# Fitting a nanobody to a sensor histidine kinase

A glutamate on one of the target's strands meets two loops of the starting nanobody, offering hydrogen bonds to their backbone and a negative charge to an arginine. The target is a sensor histidine kinase from Selenomonadaceae, possibly just one domain of it. All structures and binding outcomes here come from computation, with nothing measured.

Target sequence: DEEEVVYRVVQEGITNANRHGHAERQTITITVEQGKIYLLLYDDGEGAPVDAHGRVKEGFGLKHMKVRVGLLHGSVDYESGQAIGTRGFSLNVIIPERKDAEDFERKDR

Starting nanobody: DVQLVESGGGLVQPGGSLRLSCAASESILGFYIVAWYRQGPGEQRELVAVIYPDDTIEYADSVKGRFTISRDNAKNMVYLLMSNLRPEDTAVYYCNRGYNGPWGQGTQVTVSS

Predicted complex (target, then binder):
């Protein structure tokens, strides 16, 4: 369900900030708008490591998150400052609360 | 797969101003880590300014006080306002985000009397 996935996303974000980043601060924002749950997790650490093409090297946690979020018809977008030679890691996740009941909503306010 | 496109470069006299734009191809509700870089002739690409999702901003010492980075999320735009330009600011300017896509073509800024 949505609550369990939200919990897992937050848990993974905290783990990444600690394991990879040595972050001093982490910002976690959870917003429910127009039938969707928006999760923004940002930490000011060193960022996730990237491969030779500058892409984030996905560990099991990120891969599992993408599957879990995808089963709920959500989306996962993440960025590492290392891909562009700076710091930070940003994770943006969108999860529909009830896809069939709220599919007429547009991403606009 | 958000694409970033630089624009706004040109020829300007010393002391002049230019505003560079970094346009995103898709609307996304979250913030990105977005940075401006520049590369002069025969030089390595260097970081100029960064804006982070918590609205923290960092500048290279060489441009601090003269350049301003900003973001307009409603328009999916990041800007670099360059003031009091000097010949040593001549470079190709690039924007990029923490997503690992290839660098774009950039936008040329030339400061010459």

Numbering runs sequentially along each chain, without an antibody scheme. The glutamate is target E79, and its acidic neighbor is D77. The binder's CDR1 lies along target strands carrying L40, Y42 and E79, while CDR2 reaches Y42 and the loop bearing T86 and R87. CDR3 faces the acidic pair, and framework Y37 meets the target's helical I84.

Each round makes swaps in the baseline, the best binder so far.

## E58S

Is E58S predicted to bind more strongly, more weakly or the same?

More weakly, so the baseline stays. In CDR2, E58 forms a salt bridge with target R87. Serine is short and uncharged, and the variant finds no reliable placement, which suggests that this charge pair helps anchor the binder.

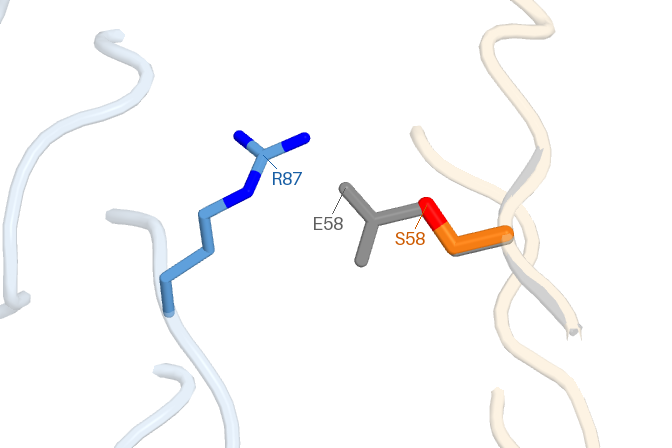
E58S is overlaid on the earlier pose near target R87, with the old side chain gray, the new one orange and target residues blue. The close-ups each come from a single predicted structure, whose polar contacts are dashed; only those that persist from model to model count as bonds in the text.

## G30D

Is G30D deleterious to predicted binding?

Yes, and it is dropped. G30 in CDR1 has no lasting target contact, yet with aspartate the binding position becomes uncertain. No lost contact explains this, though another negative charge may be unwelcome near this acidic surface.

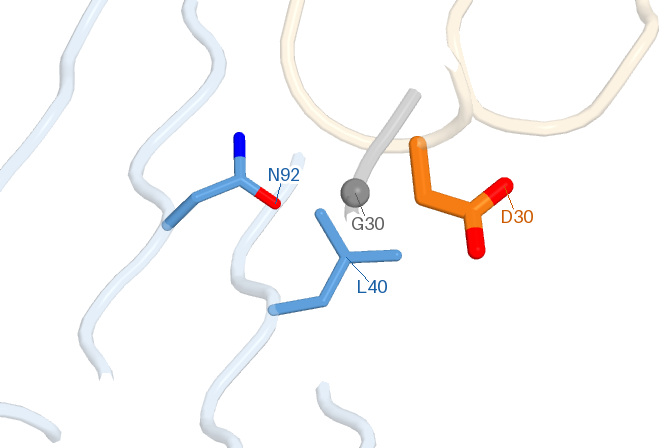
G30D is overlaid on the earlier pose near target L40 and N92.

## F31Y+Y32T+I33N

Should I expect F31Y+Y32T+I33N to boost binding?

No, expect a decline, leaving the baseline unchanged. In CDR1, F31 rests against target L40, Y32 hydrogen-bonds to D77, and I33 lies against target Y42 and G88. The variant has no dependable pose. Smaller or more polar side chains may cover this face poorly, but no single swap can be blamed.

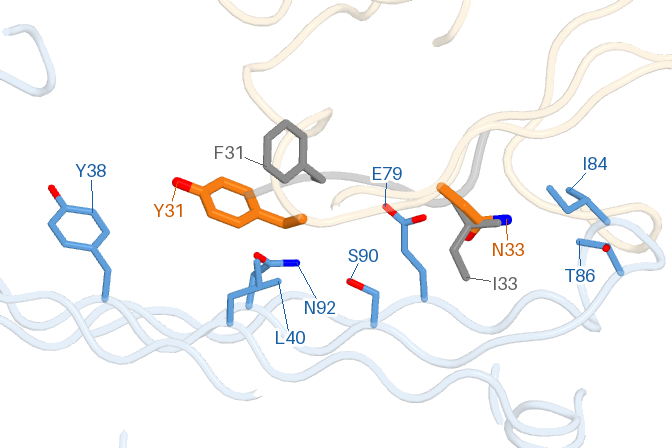
I33N and F31Y are overlaid on the earlier pose near target Y38, L40 and E79.

## A35M

Where does A35M stand against the baseline in predicted binding?

Behind it, so alanine stays. A35, at the end of CDR1, only grazes target I84. Methionine could in principle extend that hydrophobic contact, but the complex no longer settles clearly. There may be too little room for a long side chain.

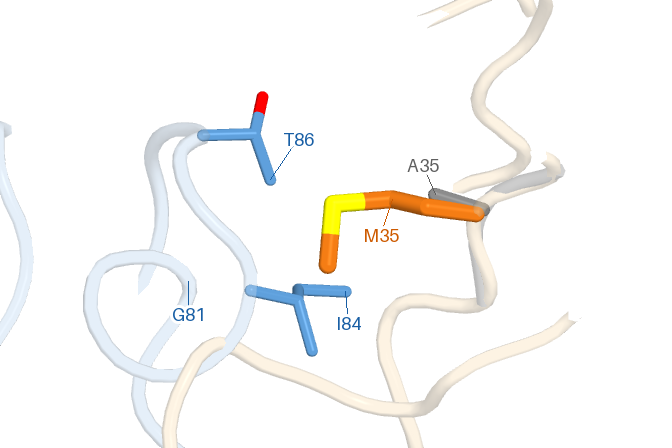
A35M is overlaid on the earlier pose near target G81, I84 and T86.

## D54Y+R97L+G98Q

True or false: D54Y+R97L+G98Q boosts predicted affinity.

False; it goes down, and none is kept. D54 in CDR2 touches target Y42. In CDR3, R97 bridges to target D77 and E79, and the G98 backbone bonds to target E79 and S80. The new pose is unresolved. Leucine cannot pair with acids, a plausible cost, though the other swaps may contribute.

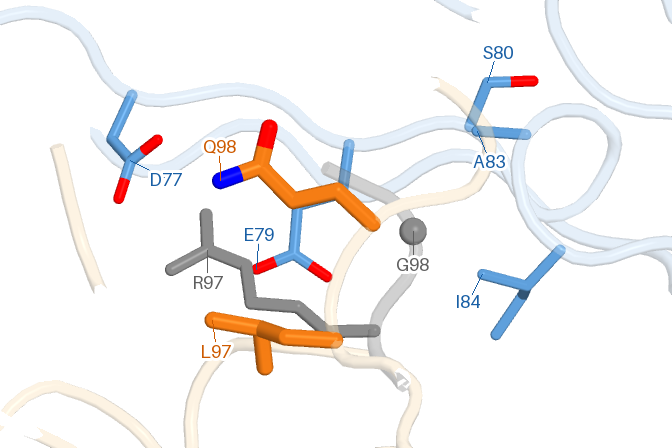
G98Q and R97L are overlaid on the earlier pose near target D77, E79 and S80.

## F31W+P53K+Y99A

Is modelled binding impaired by F31W+P53K+Y99A?

Yes, and the baseline holds. Binder F31, P53 and Y99 sit against target L40, Y42 and E79 respectively. The swaps enlarge a ring, replace rigid proline with flexible lysine and remove another ring. With no trustworthy pose afterward, their effects cannot be separated.

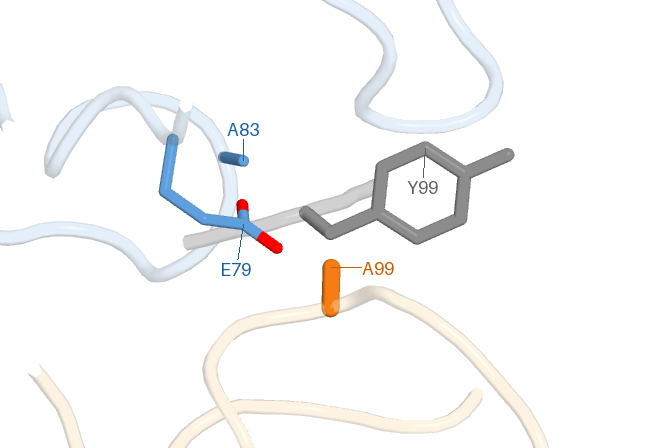
Y99A is shown with target E79 and A83.

## L29M+Y32L+E58Q

Does L29M+Y32L+E58Q make a stronger, weaker or unchanged binder in the predictions?

A weaker one, which is set aside. Binder L29 has no consistent contact to lose. However, leucine cannot make Y32's hydrogen bond to target D77, and glutamine lacks the charge E58 offers target R87. Either loss might explain why the variant's placement is unclear.

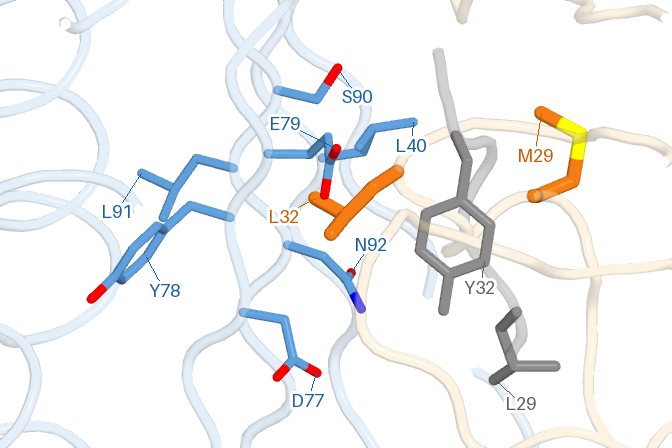
Y32L and L29M are shown with target L40, D77 and E79.

## G30Y

Is G30Y predicted to be deleterious to binding?

No; it is advantageous and becomes the baseline. Where glycine made no stable contact, the CDR1 tyrosine brushes target L40, while binder G98 loses its backbone bond to target E79. These changes hardly explain the gain. They do suggest that bulk alone was not the trouble with aspartate here.

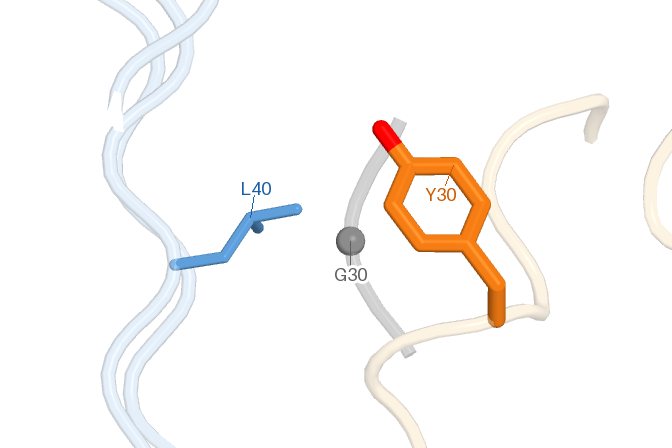
G30Y is shown near target L40, with the old binder overlaid on the new pose.

## I28L+E58K

Should I expect a boost in binding from I28L+E58K?

No, a decline is predicted, so the G30Y baseline remains. In CDR1, L28 reaches target Y38, where isoleucine had no regular contact. But K58 gives up the salt bridge to target R87 and only skims T86. The binder shifts, its P53 meeting target L40 and its I33 leaving target Y42. Putting a positive charge where arginine's partner stood is the likelier culprit.

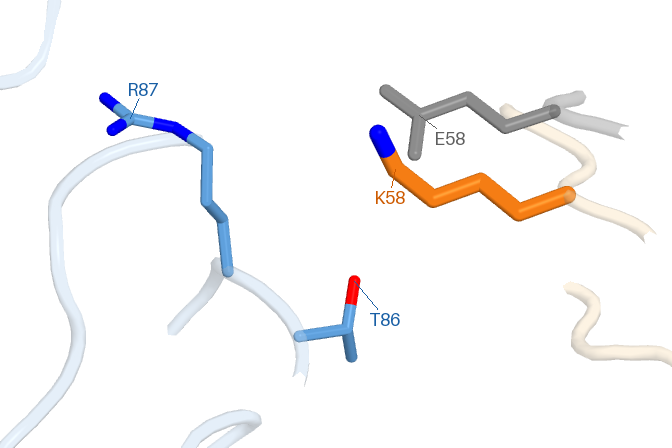
E58K is shown with target T86 and R87.

## I33L+T56R+R97N

How does I33L+T56R+R97N compare with the baseline in modelled binding?

It falls far behind and is discarded. Binder I33 contacts target Y42 and E79, T56 in CDR2 lies lightly against target R25 and R87, and R97 pairs with the target's acids. No credible pose emerges. Adding arginine beside arginines while removing it beside acids probably mismatches both areas, and leucine's part is unknown.

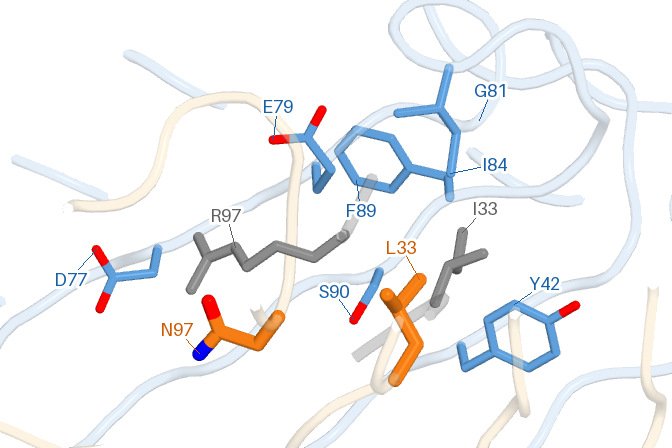
I33L and R97N are shown with target Y42, D77 and E79.

## Y52F+Y99R

True or false: Y52F+Y99R raises computed affinity.

True, and both swaps join the baseline. In CDR2, F52 loses tyrosine's hydrogen bond to target T86 but keeps its ring against Y42, T86 and R87. In CDR3, R99 exchanges tyrosine's contact with target E79 for a salt bridge to D77. Binder I33 also gains packing against target E79 and S90. The added charge pair is an appealing explanation, although neither swap is tested alone.

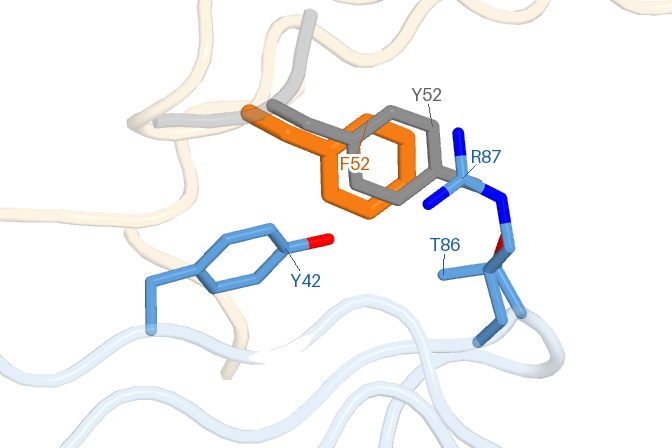
Y52F is shown with target Y42, T86 and R87.

## I28K+Y30G+R97K

Is predicted binding impaired by I28K+Y30G+R97K?

Not at all; it is enhanced, and this becomes the baseline. Binder K28 keeps isoleucine's contact with target Y38 and adds a salt bridge to E33, as suits a long side chain with a charged tip. Position 30 returns to glycine, still just touching target L40. K97 retains the bridge to target D77 but not to E79.

Elsewhere, binder F31 gains target T29, Y32 regains its bond to target D77, and I33 leaves target S90. The new charge pair may drive the gain, but the credit belongs to the set.

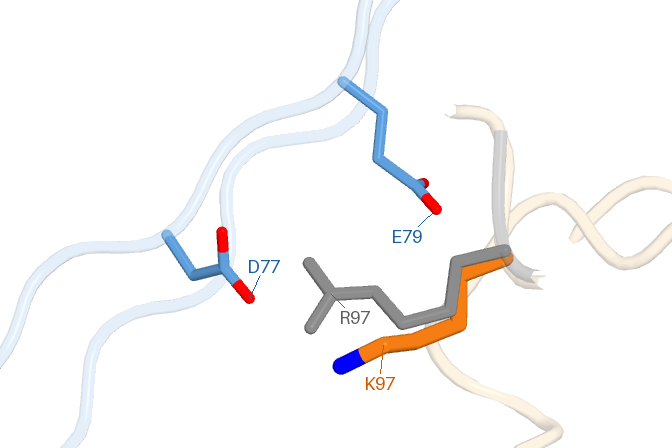
R97K is shown with target D77 and E79.

## I33K+E58Q+R99S

Is I33K+E58Q+R99S expected to be a stronger binder, a weaker one or no different?

Much weaker, so it is not kept. Binder K33 stays against target E79 but loses Y42 and the backbone bond. Q58 loses its bonds to target T86 and R87, and S99 trades the bridge to target D77 for a hydrogen bond to E79. The binder moves, shedding other CDR1 contacts. Losing charge pairs and hydrophobic packing together probably loosens the fit.

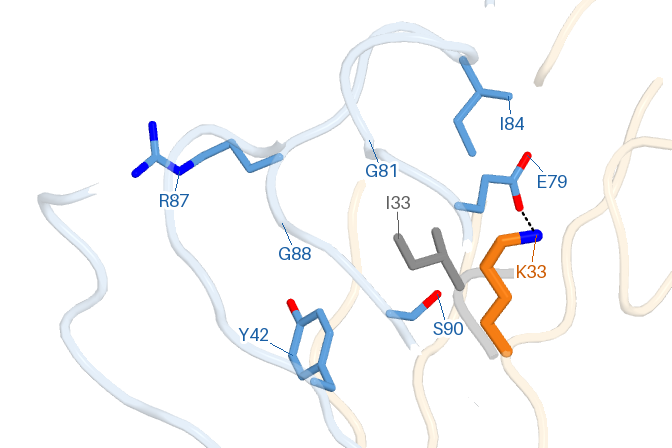
I33K is shown with target Y42, E79 and S90.

## F31M+F52Y+G98L

Do the predictions make F31M+F52Y+G98L deleterious?

Yes, severely, and the baseline stands. Binder M31 keeps target Y38, L40 and the backbone bond to N92, but loses T29 and L39. Y52 recovers its hydrogen bond to target T86, and L98 adds packing against target E79 and I84. The contacts explain such a large drop poorly. Methionine may cover the strands less well than a flat ring, or leucine may strain CDR3.

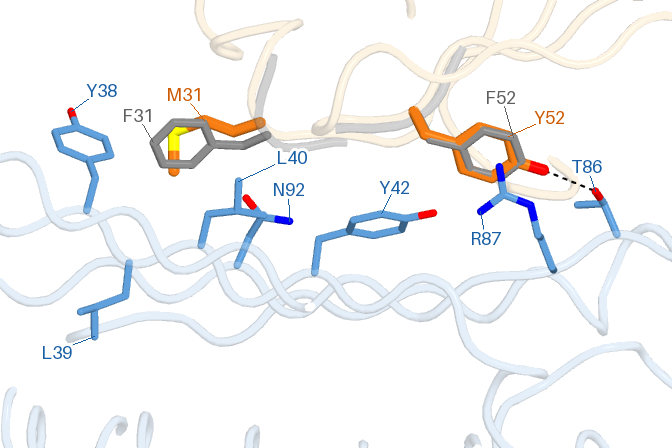
F31M and F52Y are shown with target Y38, L40, Y42 and T86.

## Y32S+I33F+K97R

Should I expect Y32S+I33F+K97R to improve binding?

No, expect a steep decline, with nothing carried forward. Binder S32 bonds to target E79 but gives up tyrosine's bond to D77 and its packing against E79 and N92. F33 extends to target G81 and G88, and R97 bridges both acids again. Meanwhile, binder F31 loses target L39 and G98 loses its bond to target E79. Arginine served at 97 in earlier baselines, so the reshaped CDR1 seems the likelier cause.

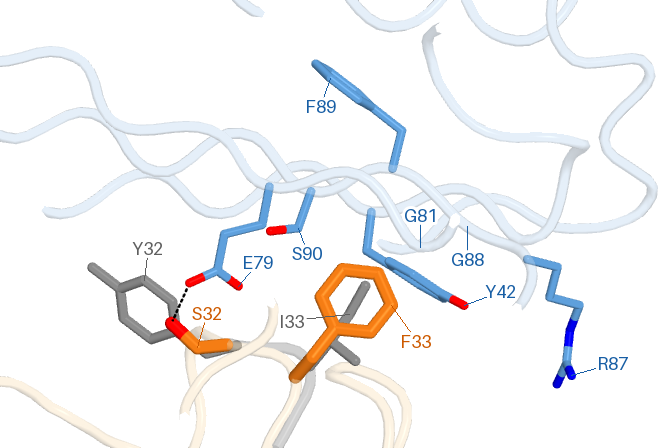
I33F and Y32S are shown with target Y42, E79 and G88.

## Y32D+E58G+R99T

Where do the predictions place Y32D+E58G+R99T relative to the baseline?

Far behind, so it is rejected. Binder Y32 and R99 both engage target D77, while E58 holds target T86 and R87. The variant cannot be placed with any certainty. It removes charged partners from both areas and puts an acid near the target's acids, all plausibly harmful.

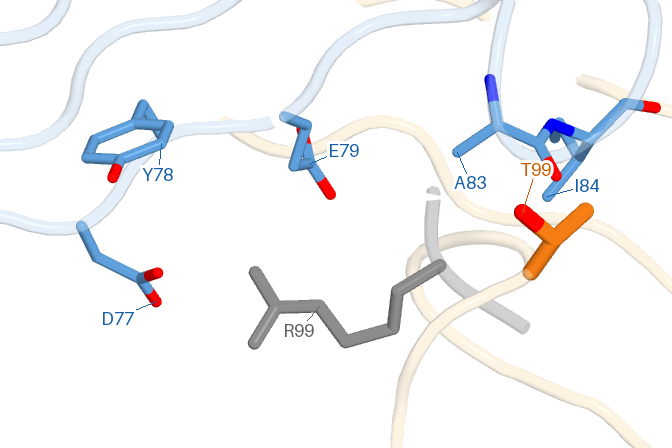
R99T is overlaid on the earlier pose near target D77 and E79.

## P53A+E58F+G98Q

True or false: P53A+E58F+G98Q increases predicted affinity.

False; it drops sharply, and the baseline is retained. Binder P53 sits against target L40 and Y42, E58 pairs with target R87, and the G98 backbone bonds to target E79. No convincing pose remains. Losing the glutamate fits the earlier rounds, though replacing proline and glycine could also reshape the loops.

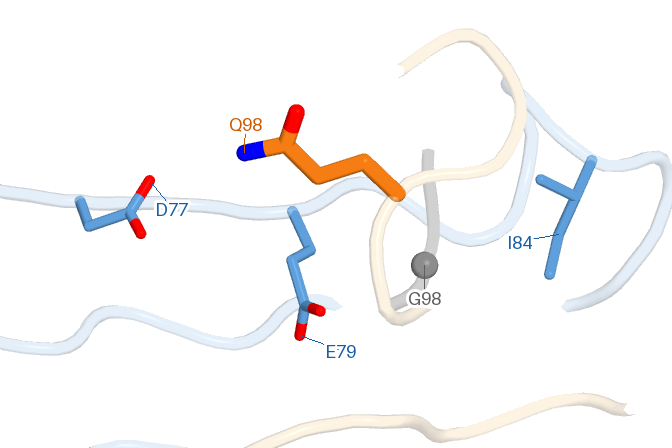
G98Q is overlaid on the earlier pose near target D77, E79 and I84.

## F52L+T56P+R99L

Is computed binding impaired by F52L+T56P+R99L?

Yes, heavily, and the swaps are dropped. Binder L52 only grazes target Y42 and R87, and P56 loses threonine's hydrogen bond to R87. L99 leaves target D77 for I84. Binder E58 also loses its salt bridge, and I33 parts from target Y42. New hydrophobic contacts with target I84 apparently cannot make up for these losses.

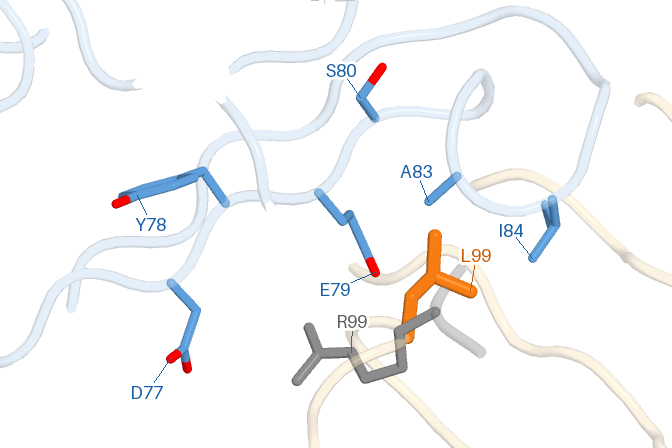
R99L is shown with target D77, E79 and I84.

## What this target wants

The overall best design carries I28K+Y52F+R97K+Y99R. It is predicted to bind far better than the start, with a confidently modelled interface.

Final sequence: DVQLVESGGGLVQPGGSLRLSCAASESKLGFYIVAWYRQGPGEQRELVAVIFPDDTIEYADSVKGRFTISRDNAKNMVYLLMSNLRPEDTAVYYCNKGRNGPWGQGTQVTVSS

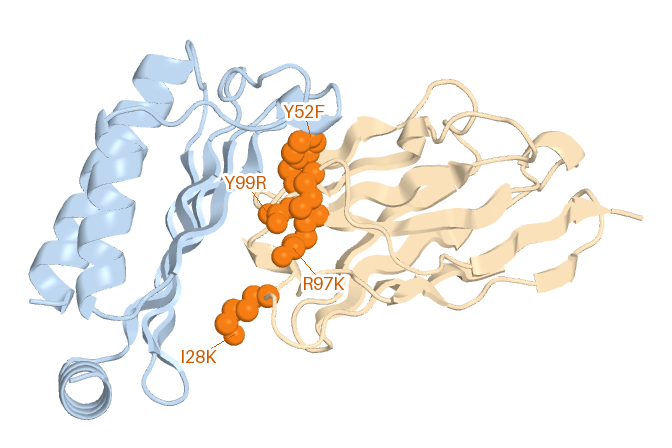
The final complex shows the target in pale blue and the binder in pale orange, with side chains that differ from the start as orange spheres.

The predictions favor matched charges around a closely packed center. Binder K28 meets target E33, K97 and R99 meet target D77, and E58 meets target R87. The evidence is most direct for E58: replacing it alone lowers predicted binding, as does every combination that changes it.

In the center, they favor aromatic rings at binder 31, 32 and 52, with I33 and P53 against target Y42. Tyrosine at 32 also bonds to target D77, whereas 52 can do without a hydroxyl. T56 supplies a hydrogen bond to target R87, and the backbones of I33 and G98 engage target E79. Most of these preferences are inferred from grouped swaps.

The predictions argue against aspartate at binder 30, methionine at 35, like charges facing each other, and exchanging salt bridges for extra hydrophobic contact.